How can a small helical protein grip a surface that mixes exposed hydrocarbon, charged side chains and a loop rich in cysteine and glycine? Nonpolar groups gain from being covered, while polar ones need new partners once water is displaced. That is the problem posed by this site on an iron-sulfur cluster repair di-iron protein from Bacteroidota.

Target sequence: MKITKQDTVAEVVAKNMGADHVFSKYKIDFCCGGGATLEAACKESNVEFEVLKKEIQEIANKISNDSKV

Starting binder, 80 residues: SMKRMQYELIIRIMEKQKEKADEITMKKAADNLKLTAKFMFPEVEREVNRAVDLAEKKKLTVEELIDLMLKRVRELARQQ

A model of the two together, with the target as the first chain:
Amino acid sequence: MKITKQDTVAEVVAKNMGADHVFSKYKIDFCCGGGATLEAACKESNVEFEVLKKEIQEIANKISNDSKV
Amino acid sequence: SMKRMQYELIIRIMEKQKEKADEITMKKAADNLKLTAKFMFPEVEREVNRAVDLAEKKKLTVEELIDLMLKRVRELARQQ
């Protein structure tokens, strides 16, 4: 759940279920561009890091809670 | 399940990498596959390493490498 500007897209998408949906929304390439840091990806896509981080944490938390059946 | 959902994500990522197979080098393709596997499951990471080694020995194309990986990951996913 800890997400920093220095984390890579690949690590975040692997460890935060649903982050792929958020990356797709902001057109961040997690398939061939996973080596980029979140800082670099945010700059390229003109999204604020804190906005991206919050959306990722929210969707990952929702999925984790819904999967506890 | 979370594990099945994670396997489906891996497959979707590798399918997207295949779409670019004719645009990237073998080194870039291998790096993409290794990065995809790195934070997911040890068994997927082991299969990537084996597939990259095989591609080198048999001189596979990028598309053949990614197709091999998709086959192996889909087999693992069915065991979940």

Every structure and binding outcome here is computed; nothing has been measured. Each variant is built on and compared with the current lead, initially the starting binder. Edits always refer to binder residues.

## Position 60

Should Leu60Lys be avoided?

Prediction: Yes, binding drops sharply. Neither side chain at this loop position has a steady target contact. Elsewhere, binder Leu9 gains target Val13, while binder Met2 and Phe39 lose target Ser67 and Lys15, respectively. These shifts hardly explain so large a drop; the leucine may support the binder's own fold.

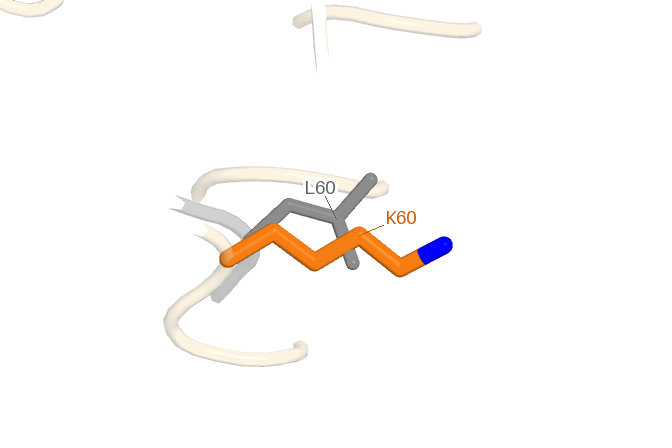
Leu60Lys has no target residue near enough to draw; in close-ups, old side chains are gray, new ones orange and target residues blue. Only one of the repeated predictions is pictured each time, with dashes for its possible hydrogen bonds; the text follows the consensus of the predictions, so the two can differ.

## Position 11

Does Ile11Val raise, lower or preserve binding?

Prediction: It lowers it. Both residues, in helix 1, stay clear of the target. Yet binder Gln6 loses its hydrogen bond to the backbone of target Ala14, and the contacts with target Ser67 and Lys15 lapse. Any effect of the shorter side chain is presumably indirect.

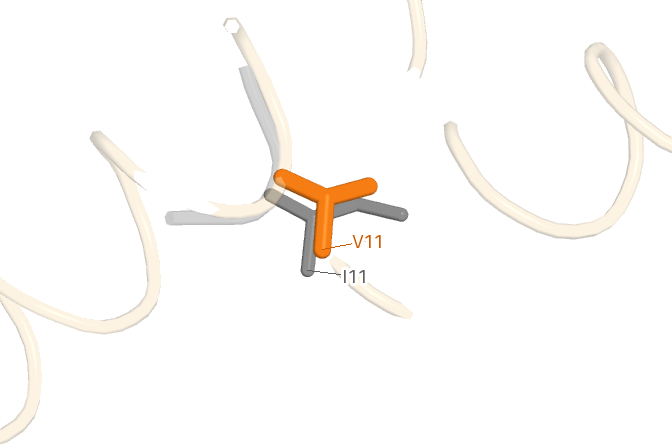
Ile11Val, with no target residue close enough to show.

## Positions 5 and 40

Does Met5Gln + Met40His leave binding better or worse than in the current lead?

Prediction: Worse. Position 5 in helix 1 still touches target Met17, and loop position 40 still touches target Ala14, but the Ser67 contact and binder Gln6's hydrogen bond disappear. More polar side chains may suit these nonpolar partners less well, though the two edits cannot be judged separately.

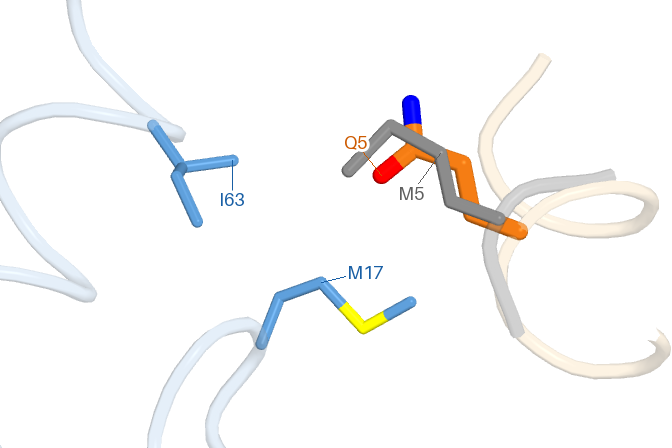
Met5Gln beside target Met17 and Ile63.

## Position 39

Is Phe39Lys bad news for binding?

Prediction: Yes, very bad news. In the current lead, this helix 2 phenylalanine rests against target Ala10, Glu11 and Lys15. With lysine, the binder cannot be placed reliably on the target. A flexible, charged chain probably cannot replace the ring's broad nonpolar face, even with a glutamate nearby.

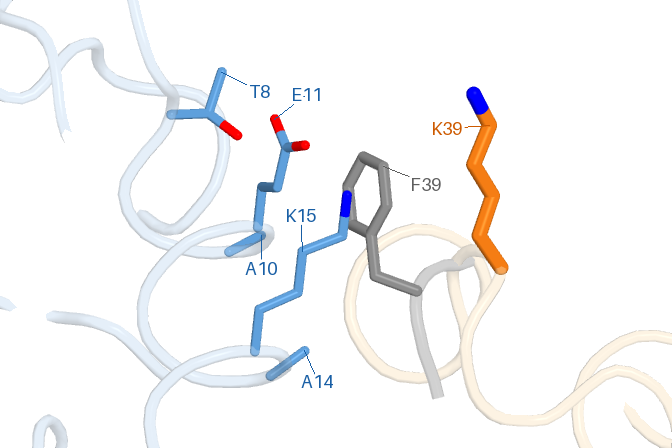
Phe39Lys overlaid on the earlier design's pose, with target Thr8, Ala10, Glu11, Ala14 and Lys15.

## Position 39 again

Should Phe39Ile be avoided?

Prediction: Yes, binding falls steeply. Isoleucine keeps target Ala10 and Glu11 but trades Lys15 for Ala14. Binder Leu35 loses target Gly34 and binder Gln6 loses its hydrogen bond, despite new helix 1 contacts with target Ile63 and Phe30. Being hydrophobic seems insufficient here; the ring's flat shape and reach probably matter.

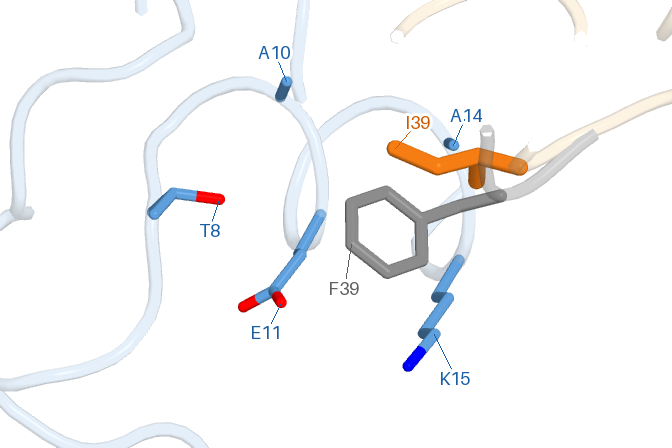
Phe39Ile among target Thr8, Ala10, Glu11, Ala14 and Lys15.

## Positions 9 and 13

Does Leu9Asn + Ile13Lys raise, lower or preserve binding?

Prediction: It lowers it greatly. In helix 1, binder Leu9 normally covers target Met17 and Asp20, while binder Ile13 lies against target Phe30 and Cys31. The variant has no dependable bound position. Burying an amide and a charge on this largely nonpolar stretch is probably costly, though either edit could dominate.

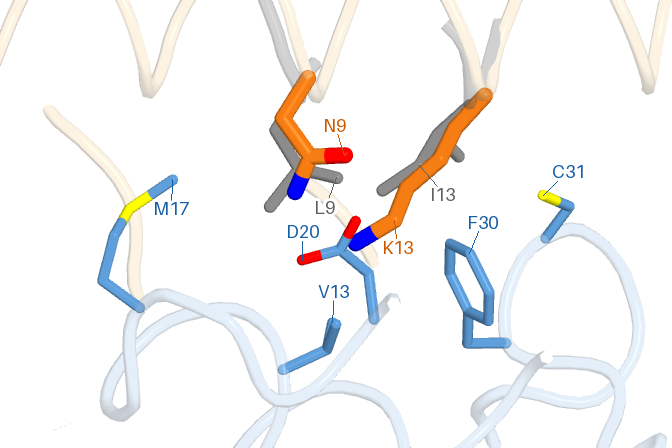
Leu9Asn + Ile13Lys overlaid on the earlier pose, with target Val13, Met17, Asp20, Phe30 and Cys31.

## Positions 11 and 22

Is binding better or worse with Ile11Val + Asp22Gly?

Prediction: Better, and this variant becomes the current lead. Neither position contacts the target steadily, before or after. Binder Met5, Leu9 and Lys16 gain target Ile63, Val13 and Phe30, respectively, while the Ser67 contact, binder Gln6's hydrogen bond and binder Gln17's contact with target Cys32 go.

Since Ile11Val alone fares worse, Asp22Gly is the likely source of the gain, at least alongside valine. Glycine allows backbone angles that other residues resist, which may ease the loop between helices 1 and 2.

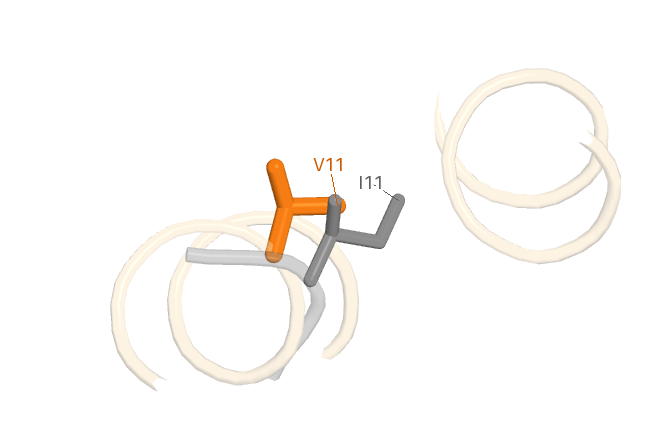
Ile11Val, with no target residue within drawing range.

## Positions 6 and 32

Is Gln6Tyr + Asn32Pro bad news for binding?

Prediction: Yes, the loss is large. Tyrosine keeps position 6 against target Met17 and adds a hydrogen bond to the backbone of target Ala14. In helix 2, however, binder Asn32 hydrogen-bonds to the backbone of target Phe30, Cys31 and Gly34, whereas proline only grazes Cys31. Proline lacks that side-chain amide and can distort a helix, making it the likelier cause, though it is not tested alone.

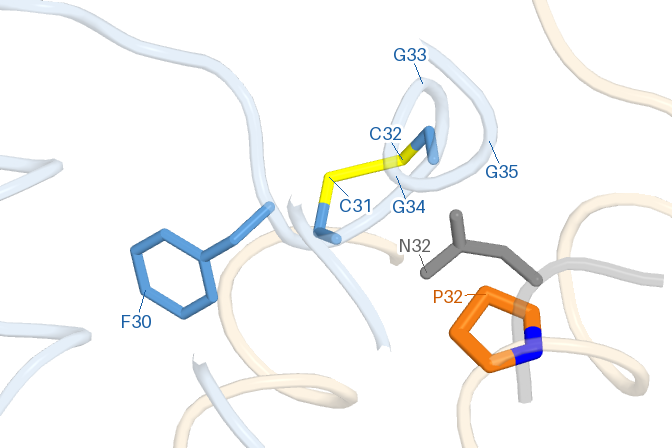
Asn32Pro beside the target stretch from Phe30 to Gly35.

## Position 2

Should Met2Phe be avoided?

Prediction: Yes, binding drops a long way. Both side chains touch target Met17 from the start of helix 1. Farther along, binder Met5, Lys16 and Lys20 lose target Ile63, Phe30 and Cys31, respectively, although Gln6's hydrogen bond returns and helix 2 gains contacts. The rigid ring may nudge helix 1 out of place.

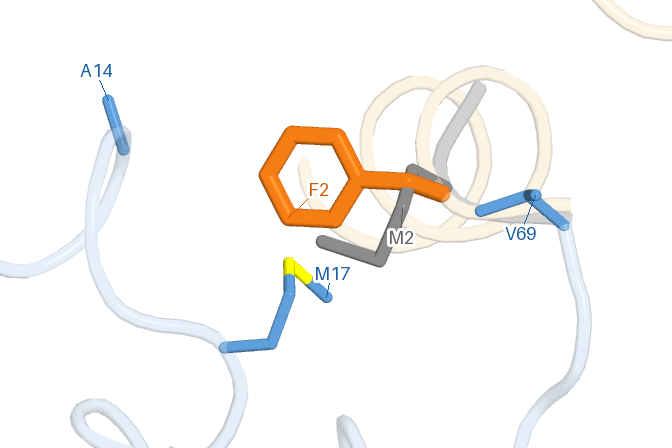
Met2Phe near target Ala14, Met17 and Val69.

## Position 6

Does Gln6Lys raise, lower or preserve binding?

Prediction: It roughly preserves it, and the current lead stays. Lysine touches target Met17 as glutamine does, while contacts elsewhere come and go. Both side chains have a hydrocarbon stem, which may supply the contact while the polar tip stays in water.

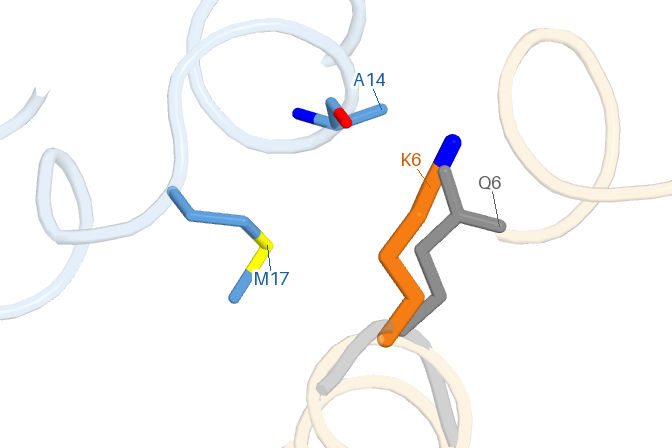
Gln6Lys beside target Ala14 and Met17.

## Positions 5 and 20

Does Met5Ala + Lys20Leu leave binding better or worse?

Prediction: Much worse. Binder Met5 spans target Met17 and Ile63, whereas alanine merely brushes Met17. Leucine at position 20 touches target Cys32 instead of Cys31 and cannot keep lysine's salt bridge to target Asp29. Helix 1 thus gives up a nonpolar contact near one end and a charge pair near the other; either could account for the drop.

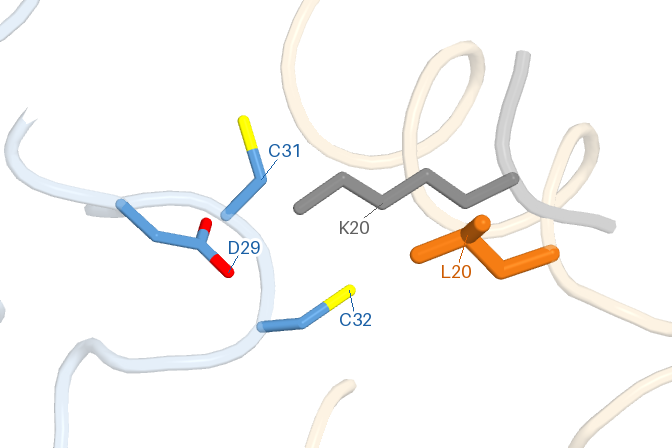
Lys20Leu with target Asp29, Cys31 and Cys32.

## Positions 59 and 74

Is Lys59Pro + Arg74Lys bad news for binding?

Prediction: Yes, binding weakens. Loop position 59 and helix 4 position 74 have no steady target contacts in either design. Binder Lys16, Lys20 and Ile24 lose target Phe30, Cys31 and Cys32, respectively, with gains elsewhere. The contacts do not reveal how these remote edits act.

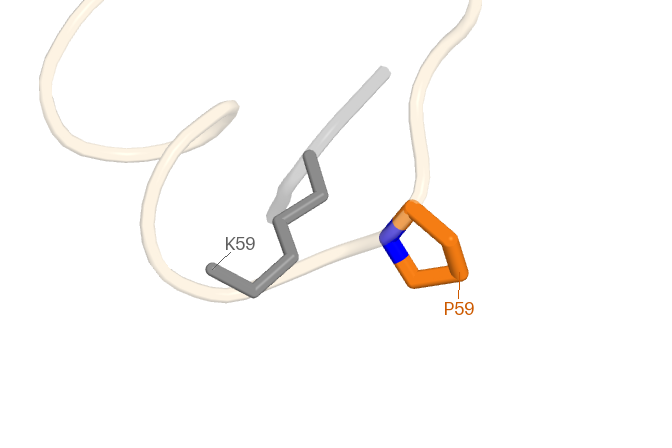
Lys59Pro, with the old binder laid onto the new pose and no target residue close enough to draw.

## Positions 16 and 36

Should Lys16Ala + Thr36Met be avoided?

Prediction: Yes, binding suffers badly. Alanine at position 16 keeps target Cys31 but no longer reaches Phe30. In helix 2, methionine presses against target Ala10 and Val13, which threonine only skims. Losing lysine's long stem, crowding position 36, or both could be responsible.

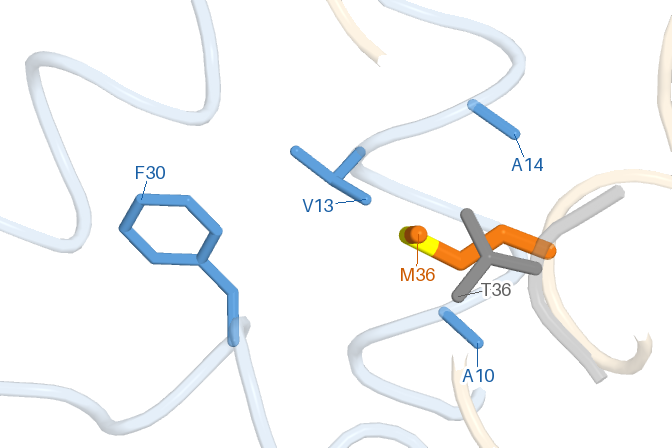
Thr36Met among target Ala10, Val13, Ala14 and Phe30.

## Positions 7 and 28

Does Tyr7Leu + Lys28Ser raise, lower or preserve binding?

Prediction: It lowers it markedly. Position 7 in helix 1 has no steady target contact with either residue. Binder Lys28, in helix 2, lies against target Cys32, and the short serine loses that contact. This may contribute, but so might a change within the binder on removing the tyrosine.

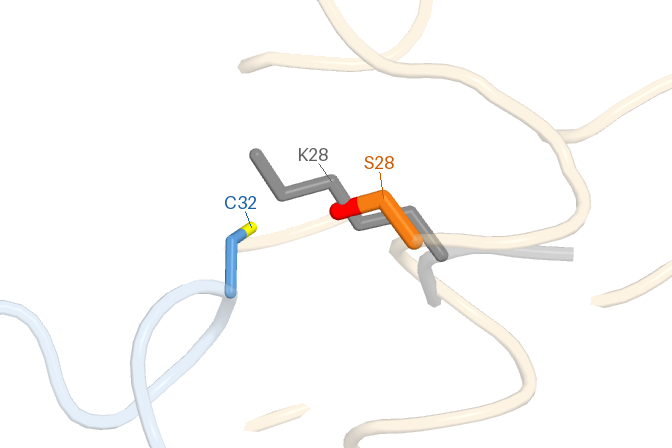
Lys28Ser next to target Cys32.

## Position 65

Is binding better or worse with Leu65Lys?

Prediction: Better, so this variant becomes the current lead. Neither residue at this helix 4 position has a steady target contact, and the only contact change is that binder Phe39 regains target Ala10. Lysine may suit the binder's surface better than leucine, but the contacts leave the cause uncertain.

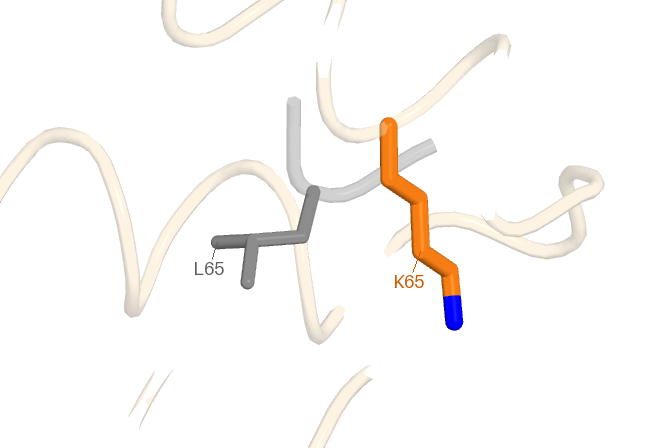
Leu65Lys, with no target residue near enough to show.

## Positions 20 and 39

Is Lys20Val + Phe39Tyr bad news for binding?

Prediction: Yes, severely so, and no trustworthy bound arrangement emerges. Valine cannot form binder Lys20's salt bridge with target Asp29. Tyrosine keeps the ring that meets target Ala10, Glu11 and Lys15, but adds a hydroxyl needing room and a partner. The pair does not show whether tyrosine alone would be tolerated.

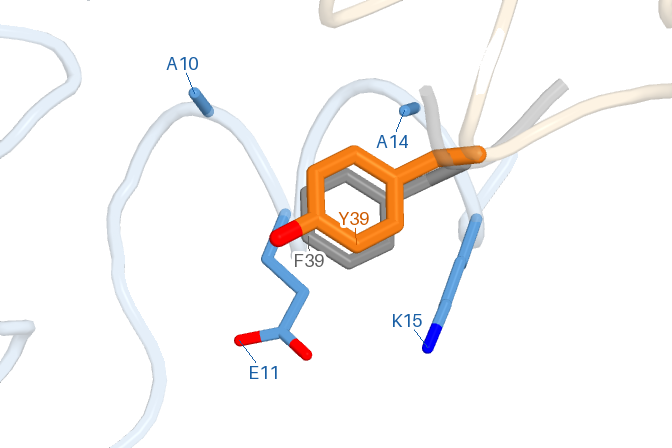
Phe39Tyr beside target Ala10, Glu11, Ala14 and Lys15.

## Position 35

Should Leu35Pro be avoided?

Prediction: Yes, binding falls heavily. Binder Leu35 sits against target Ala10, and with proline the binder's placement becomes uncertain. Proline removes the leucine side chain and a backbone hydrogen-bond donor, probably disturbing helix 2 between binder Asn32 and Phe39.

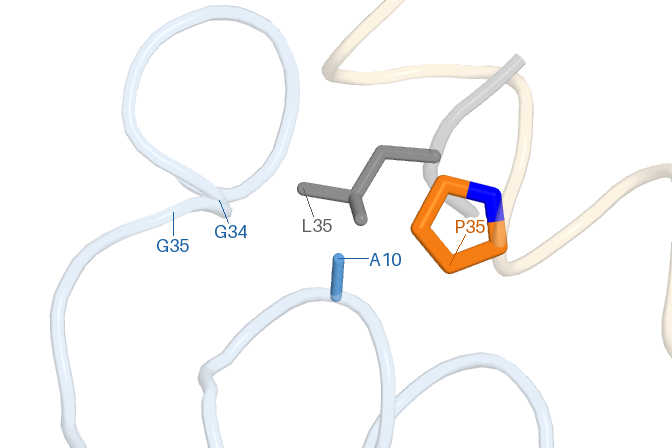
Leu35Pro near target Ala10, Gly34 and Gly35.

## Positions 5 and 36

Does Met5Leu + Thr36Phe raise, lower or preserve binding?

Prediction: It lowers it substantially. Leucine only glances off target Met17 and Ile63, which methionine contacts well. Phenylalanine at position 36 meets target Ala10, Val13 and Phe30, but neighboring binder Leu35 loses Ala10. As in the Thr36Met variant, extra contact accompanies a poorer result. That suggests crowding, although both variants carry a second edit.

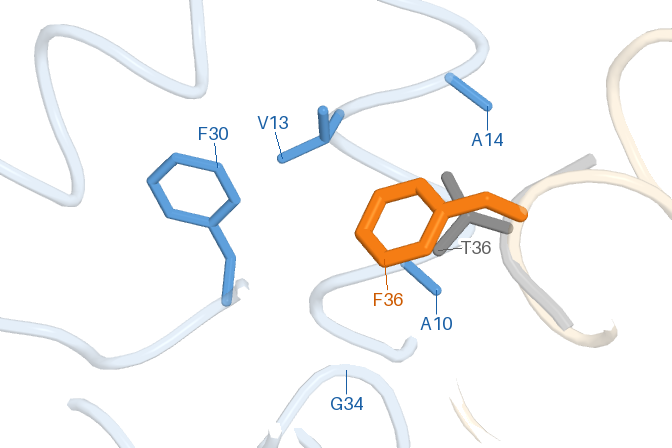
Thr36Phe among target Ala10, Val13, Ala14, Phe30 and Gly34.

## What this target wants

The best design carries Ile11Val + Asp22Gly + Leu65Lys. It is predicted to bind far better than the starting binder, with a confidently modelled interface.

Final sequence: SMKRMQYELIVRIMEKQKEKAGEITMKKAADNLKLTAKFMFPEVEREVNRAVDLAEKKKLTVEEKIDLMLKRVRELARQQ

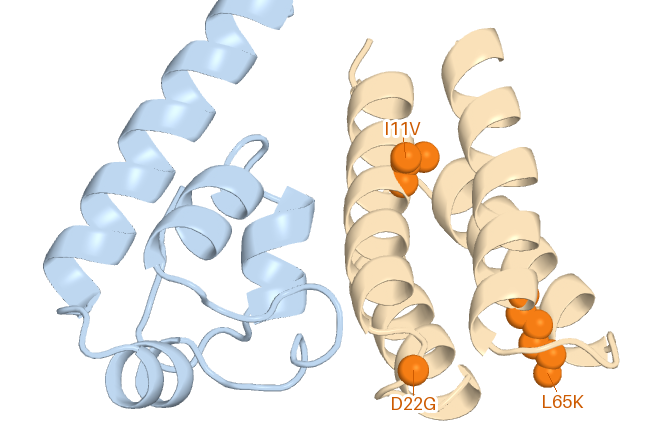
The final complex, with the target pale blue, the binder pale orange and side chains that differ from the start as orange spheres.

The predictions favor nonpolar side chains along helix 1: a long, flexible Met5 against target Met17 and Ile63, Leu9 against target Val13, and Ile13 against target Phe30 and Cys31. In helix 2, they favor Leu35 against target Ala10 and the ring of Phe39 across target Ala10, Glu11 and Lys15.

Polar partners complete the modelled interface. Binder Arg12 and Lys20 pair with target Asp20 and Asp29, while binder Gln17 and Asn32 hydrogen-bond to the backbone of the target's cysteine loop. The long stems of binder Lys16 and Lys28 lie against that same loop. Arg12 and Gln17 are never edited, and most of these preferences rest on paired edits.

The predictions argue against lysine or isoleucine at binder position 39, phenylalanine at 2, lysine at 60 and proline in helix 2. More tentatively, they disfavor bulk at 36 and polar replacements at 5, 9 and 13. Position 6 accepts glutamine or lysine. All the retained edits lie outside the interface, so the predictions favor keeping the contacting side chains while tuning the structure that holds them.